# A minibinder for the nucleoside-triphosphatase THEP1

The target was the nucleoside-triphosphatase THEP1 from Ignicoccus hospitalis.

Target sequence: MWCLAITGPPGAGKSTLARKVVEELKKAGLKVCGTSCPDVREGGRRVGFLIVDVEDGSRAWLARVDCEGPRVGRYKLCPGAEEVGVRALSKDCDVYLIDEIGPMELKLPKLREAMLRVVSGNKPFVAVYHARLRDEEFLRALSRCHKIFVTKDTREEAWKEALEALSSFSP

Starting binder sequence: MSREQVERLVRVLREDFPEDLARFIARYLIRKYSHVKDIRELVRLVEEFVREFRRLDEEERGQ

The predicted pose of the binder on its target:
Amino acid sequence: MWCLAITGPPGAGKSTLARKVVEELKKAGLKVCGTSCPDVREGGRRVGFLIVDVEDGSRAWLARVDCEGPRVGRYKLCPGAEEVGVRALSKDCDVYLIDEIGPMELKLPKLREAMLRVVSGNKPFVAVYHARLRDEEFLRALSRCHKIFVTKDTREEAWKEALEALSSFSP
Amino acid sequence: MSREQVERLVRVLREDFPEDLARFIARYLIRKYSHVKDIRELVRLVEEFVREFRRLDEEERGQ
Repeated sequence: MWCLAITGPPGAGKSTLARKVVEELKKAGLKVCGTSCPDVREGGRRVGFLIVDVEDGSRAWLARVDCEGPRVGRYKLCPGAEEVGVRALSKDCDVYLIDEIGPMELKLPKLREAMLRVVSGNKPFVAVYHARLRDEEFLRALSRCHKIFVTKDTREEAWKEALEALSSFSP
Repeated sequence: MSREQVERLVRVLREDFPEDLARFIARYLIRKYSHVKDIRELVRLVEEFVREFRRLDEEERGQ
């Protein structure tokens, strides 16, 4: 089963690379499902993060400074985020995107289980993961994947590596 | 590039990164700083890389 694992520093272009890969998979006629977790800025200042179902666009706040859930840094996890992520990853699709396996997402137990089910399952996937990931079950599941480390200096090389990984894709 | 140099950098990097990624980053940084001949200076540059990575993480999460 084919998989691609993307990591690197914050702001290096990991989500952009993942989106480009997903675009190629869609051009090949595959149904792609999954989650993305973009930040939200107000006046140039980050106020929180969303969780977005990439197939149908439904979304919720993942984290905000003024939510009520568990703290991750200065943010608190928000109600409704877990349900959006779990539903997105429970759809029957050809390929899954998880952007990102990271500190906020891993604190939502049902979302963690849904993500782990995908990366341990029978379907191909693209995963962006936090470079300081310590969760052993995820590290084990990702160990078999094509791996790309993205930096601002290496974005062109990263895309060439992604194209090489795509060339080995066989549904 | 010597195996000894890679292992020395991996020891610094593995405190923050999983083993496979630490080895990848070590090789990447050795190539990036291929002009640096002094291993002590190379180690300091790798330590700066780790500090900058930590700073970006903290800035993203606001810690």

Every structure and binding outcome described here was predicted by computation, and none was measured.

## The binder's second helix and the target's strands

The first mutant changed Leu21 to Ile and Gln63 to Gly. Leu21, in the second helix, had rested against target Thr7, Ala131 and Phe149, while the terminal Gln63 had touched target Gly73. Together the mutations weakened predicted affinity, and the starting design was retained.

Ile21 met target Tyr129 and Ala131, and Gly63 made no lasting contact. Isoleucine, which branches close to the backbone, may have fitted the site less well, but the effects of the two mutations could not be separated.

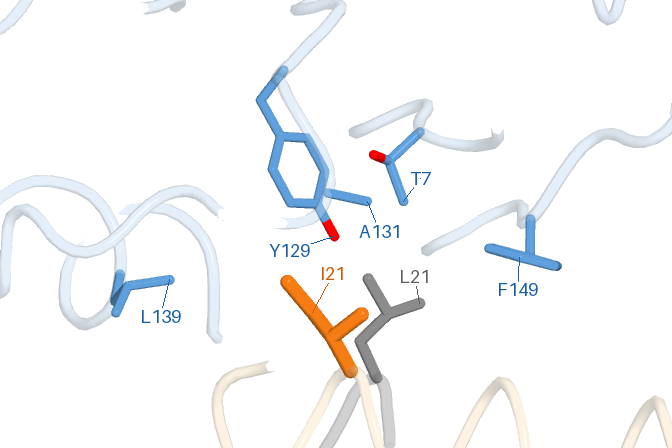
Leu21 to Ile, with the old side chain in gray, the new one in orange, and target Thr7, Tyr129, Ala131, Leu139 and Phe149 in blue. These views use one predicted model apiece and draw its polar contacts as dashes; only those that persist from model to model count as bonds in the text.

Phe24 to Arg replaced a ring that had leaned on target Phe149, one turn along the helix. Its effect on modelled binding was to improve it, and the mutant became the best design so far.

Arg24 lay against target Lys147, and binder Glu60 gained contact with target Pro10, although binder Tyr28 lost its hydrogen bond to target Thr151. With arginine and lysine both positive, attraction between them was no explanation. A flexible chain with a polar tip may simply have suited this site better than a ring.

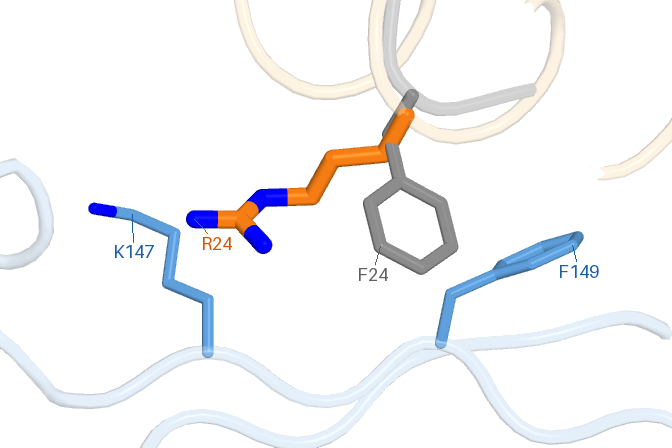
Phe24 to Arg, beside target Lys147 and Phe149.

Leu21 to Asp put a charge where leucine had touched target Thr7, Ala131 and Phe149. The prediction placed this mutant below the best design so far, so leucine stayed.

Asp21 hydrogen-bonded to target Tyr129 but kept none of leucine's partners, and binder Tyr28 parted from target Phe149. The new bond probably could not repay the loss of nonpolar contact and the cost of stripping water from a carboxylate.

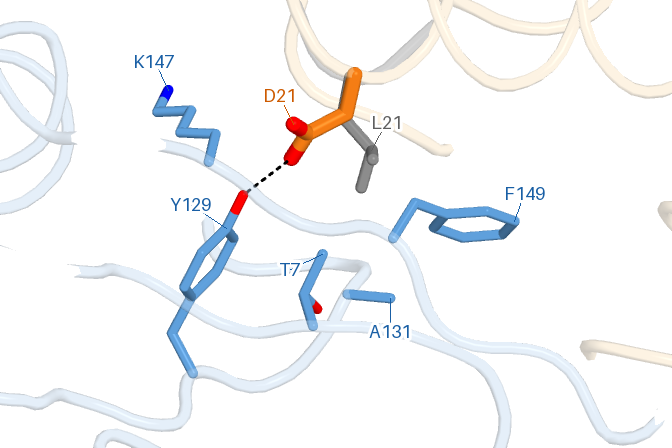
Leu21 to Asp, among target Thr7, Tyr129, Ala131, Lys147 and Phe149.

Arg24 to Gln exchanged the side chain lying against target Lys147 for a shorter, neutral one. The resulting sequence was predicted to bind slightly more tightly and was carried forward.

Gln24 touched target Phe149, as the original phenylalanine had. That contact alone therefore did not explain the small gain, though the result again suggested that a polar residue suited the position.

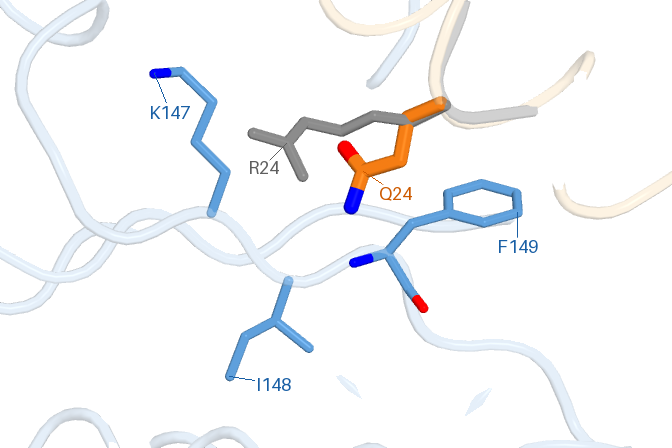
Arg24 to Gln, near target Lys147, Ile148 and Phe149.

## The third helix, the tail and the target's loops

Arg61 to His altered a third-helix residue whose backbone had hydrogen-bonded to that of target Arg74. In the predictions it appeared neutral, and it was not adopted.

His61 preserved the bond and added contact with target Pro103. A bond between backbones needs no particular side chain, which may explain the tolerance.

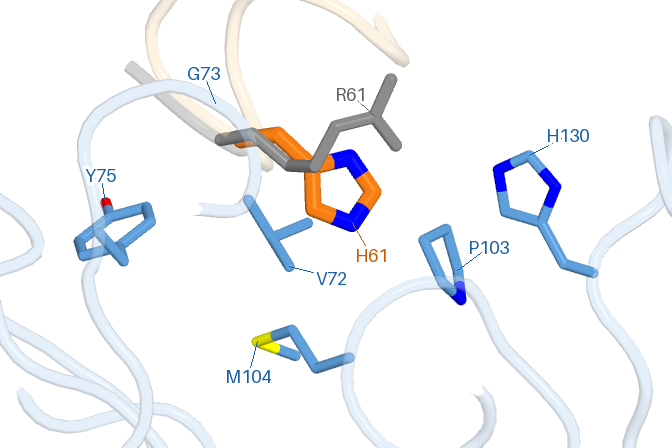
Arg61 to His, with target Val72, Gly73, Tyr75, Pro103, Met104 and His130.

Asp57 to Phe removed a carboxylate that had formed a hydrogen bond with target His130 and a salt bridge with target Arg132. With this change, computed affinity held about steady, and aspartate was kept.

The ring spread across target Pro10, His130, Ala131 and Arg132. Its broader surface plausibly made up for the lost polar bonds.

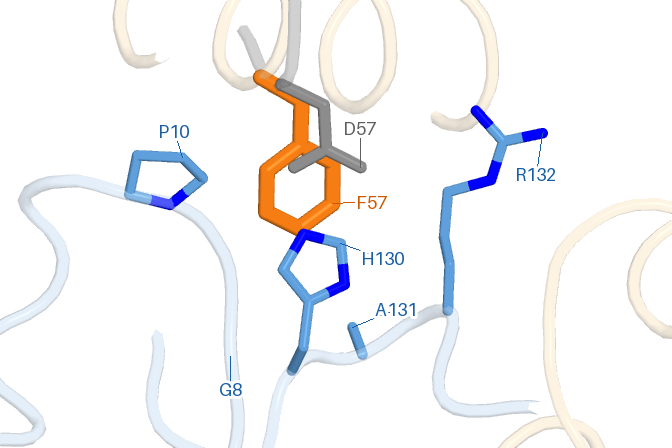
Asp57 to Phe, with target Gly8, Pro10, His130, Ala131 and Arg132.

Gly62 to Glu added a side chain in the tail, where glycine had only grazed target Arg74 and Tyr75. The mutation left expected affinity essentially as it was and was set aside.

Glu62 touched target Gly73 and made a backbone hydrogen bond with target Arg74. Any benefit may have been spent on ordering a flexible end of the chain.

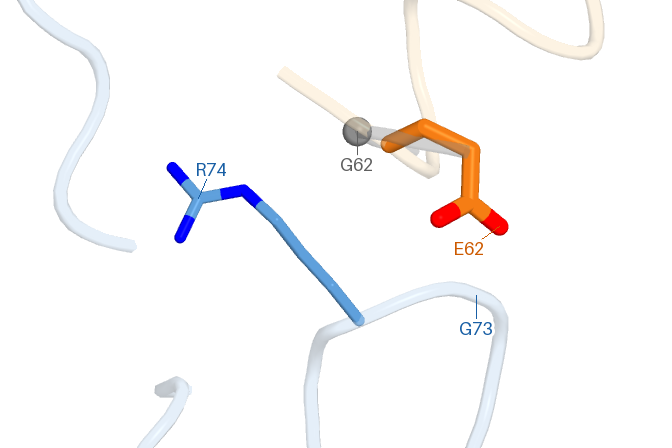
Gly62 to Glu, beside target Gly73 and Arg74.

The next mutant combined Val46 to Ala with Phe53 to His, both in the third helix. Val46 had no stable target contact, whereas Phe53 had covered target Gly8, Pro9 and Ala131. The calculation put the pair slightly above the best design so far, and both were kept.

His53 touched target Pro9, Pro10 and Arg132, while Ala46 still had no steady partner. A smaller, more polar ring may have suited these loops, but an indirect effect of Ala46 could not be excluded.

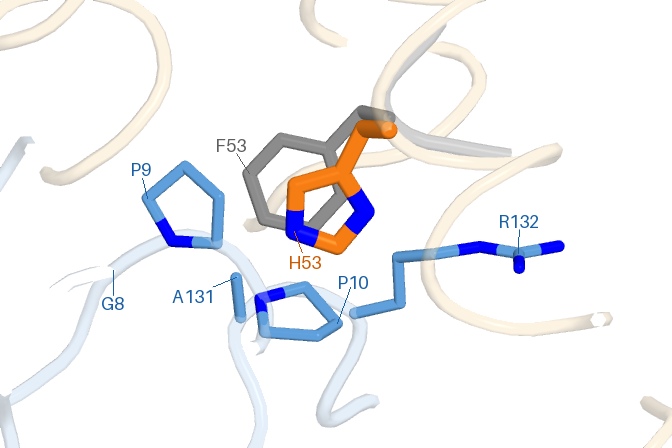
Phe53 to His, with target Gly8, Pro9, Pro10, Ala131 and Arg132.

## The strand at target Lys147

Gln24 to Arg restored arginine at a position where glutamine now only brushed target Lys147 and Phe149. Modelling placed this mutant slightly above the best design so far, which it replaced.

This time Arg24 hydrogen-bonded to the backbone of target Lys147, a possible source of the gain. Since glutamine had earlier edged out arginine, the preference between them seemed small and dependent on the rest of the binder.

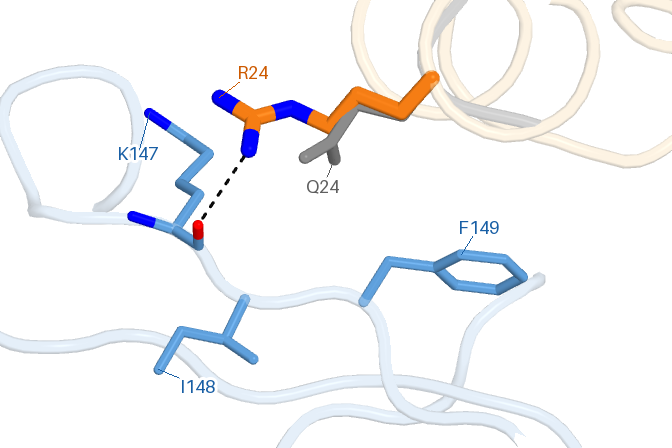
Gln24 to Arg, alongside target Lys147, Ile148 and Phe149.

## Around target Arg46, Arg74 and Arg132

Glu60 to Phe changed a third-helix residue that had touched target Phe49 and made a backbone hydrogen bond with target Arg46. This sequence was predicted to bind about as tightly as before, and glutamate remained.

Phe60 kept the backbone bond and lay against target Pro10 and Gly11. Its neighbor Arg61 gained a salt bridge with target Glu105 but lost its bond to target Arg74, so gains and losses may have cancelled.

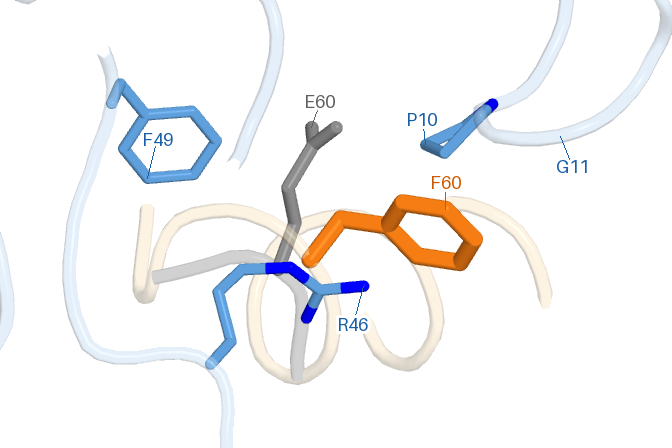
Glu60 to Phe, with target Pro10, Gly11, Arg46 and Phe49.

Phe17 to Glu, in the loop after the first helix, replaced a ring that had pressed against target Ala131 and Arg132. The mutation appeared to compromise predicted binding severely and was discarded.

Glu17 touched only Ala131, forming no salt bridge with Arg132 despite their opposite charges. Binder Leu21 also left target Thr7, Ala131 and Phe149 for Tyr129 and Lys147. The ring had probably both covered the target surface and helped to seat Leu21.

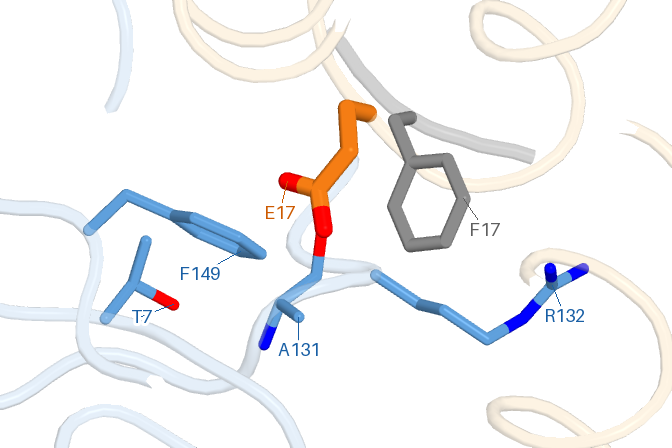
Phe17 to Glu, with target Thr7, Ala131, Arg132 and Phe149.

Gly62 to Asp modified the tail glycine that had skimmed target Arg74 and Tyr75. With this mutation, computed affinity fell, and glycine was retained.

Asp62 made a backbone hydrogen bond with Arg74, but binder His53, Glu59 and Glu60 lost contacts with target Ala131, Arg46 and Phe49, respectively. Glutamate had been tolerated here in an earlier design, so charge alone was an unlikely cause. The shorter aspartate may have pulled the third helix out of position.

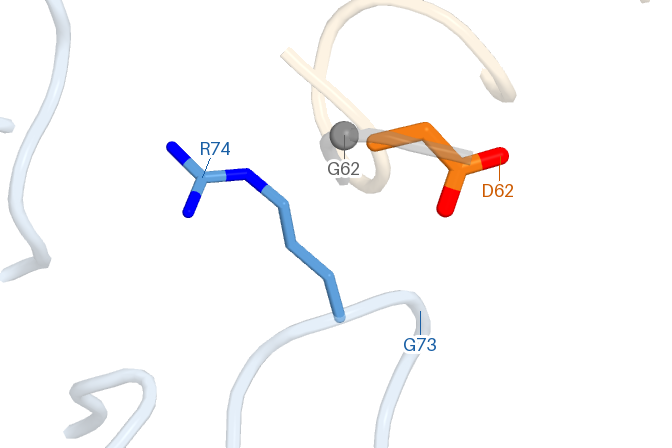
Gly62 to Asp, beside target Gly73 and Arg74.

Asp16 to Glu was paired with Pro18 to Asp. Asp16, at the end of the first helix, had formed a salt bridge with target Arg132, and Pro18, in the adjoining loop, had touched target Leu139. The pair left predicted affinity about the same and was not kept.

Glu16 maintained the salt bridge, and Asp18 still reached Leu139. Keeping both partners probably accounted for the result, although opposing effects could not be ruled out.

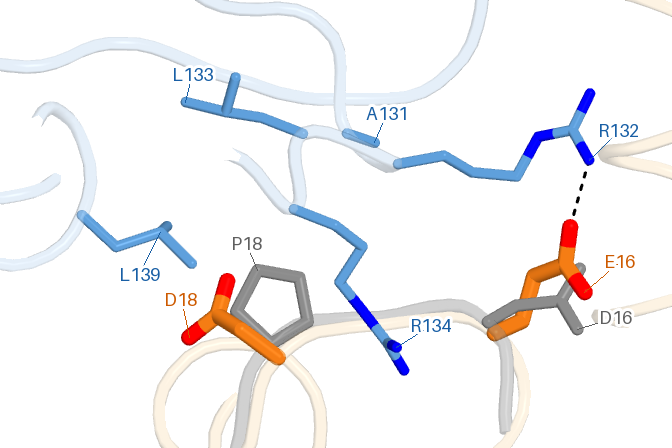
Asp16 to Glu and Pro18 to Asp, with target Ala131, Arg132, Leu133, Arg134 and Leu139.

Another mutant joined Tyr28 to Ser with Asp57 to Glu. Tyr28, in the second helix, had contacted target Phe149, Thr151, Asp153 and Thr154, with a hydrogen bond to Asp153. Asp57 had bonded to target His130 and Arg132. The combined effect was to reduce modelled binding greatly, and neither mutation was adopted.

Ser28 reached only Phe149, whereas Glu57 kept both polar bonds and also touched target Pro10. Loss of the tyrosine ring seemed the likelier cause, but neither mutation was tested alone.

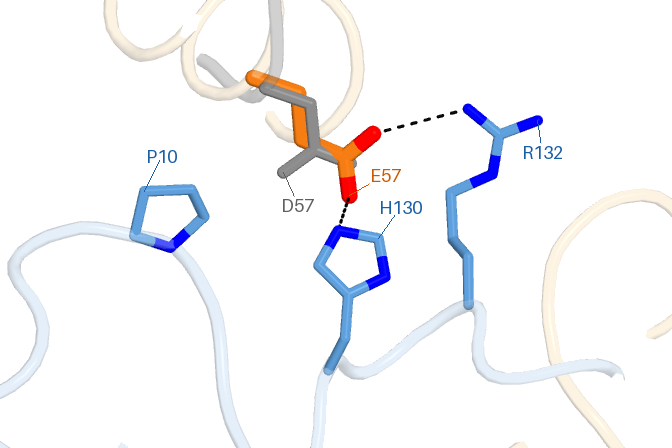
Asp57 to Glu, with target Pro10, His130 and Arg132.

## The interface as a whole

The best design overall carried Phe24 to Arg, Val46 to Ala and Phe53 to His. It was predicted to bind far better than the starting design, and its interface was modelled with confidence.

Final binder sequence: MSREQVERLVRVLREDFPEDLARRIARYLIRKYSHVKDIRELVRLAEEFVREHRRLDEEERGQ

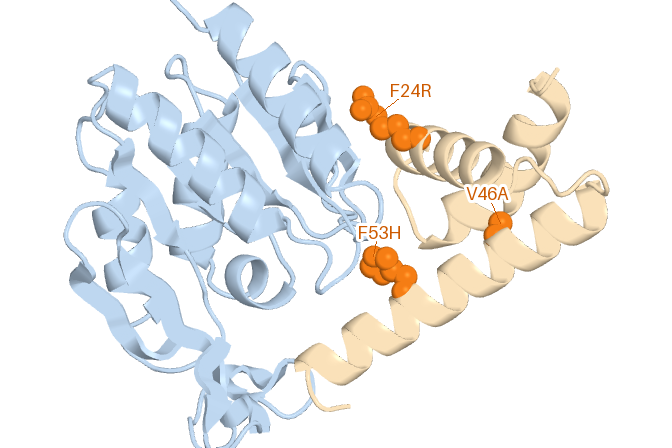
The final complex, with the target in pale blue, the binder in pale orange and the side chains that differ from the start as orange spheres.

The predictions favored a nonpolar center, with binder Phe17 against target Ala131 and Arg132, and binder Leu21 against target Thr7, Ala131 and Phe149. They also favored a polar arginine or glutamine at binder position 24 and, less certainly, a large ring at position 28. Histidine at position 53 was slightly preferred, but was seen only together with Ala46.

Acidic binder residues at positions 16 and 57 paired with target Arg132, although phenylalanine served about equally well at 57. Positions 60 and 61, which made backbone hydrogen bonds, tolerated the replacements tried. The predictions argued against acidic residues at positions 17 and 21, against aspartate at 62, and probably against shortening Tyr28.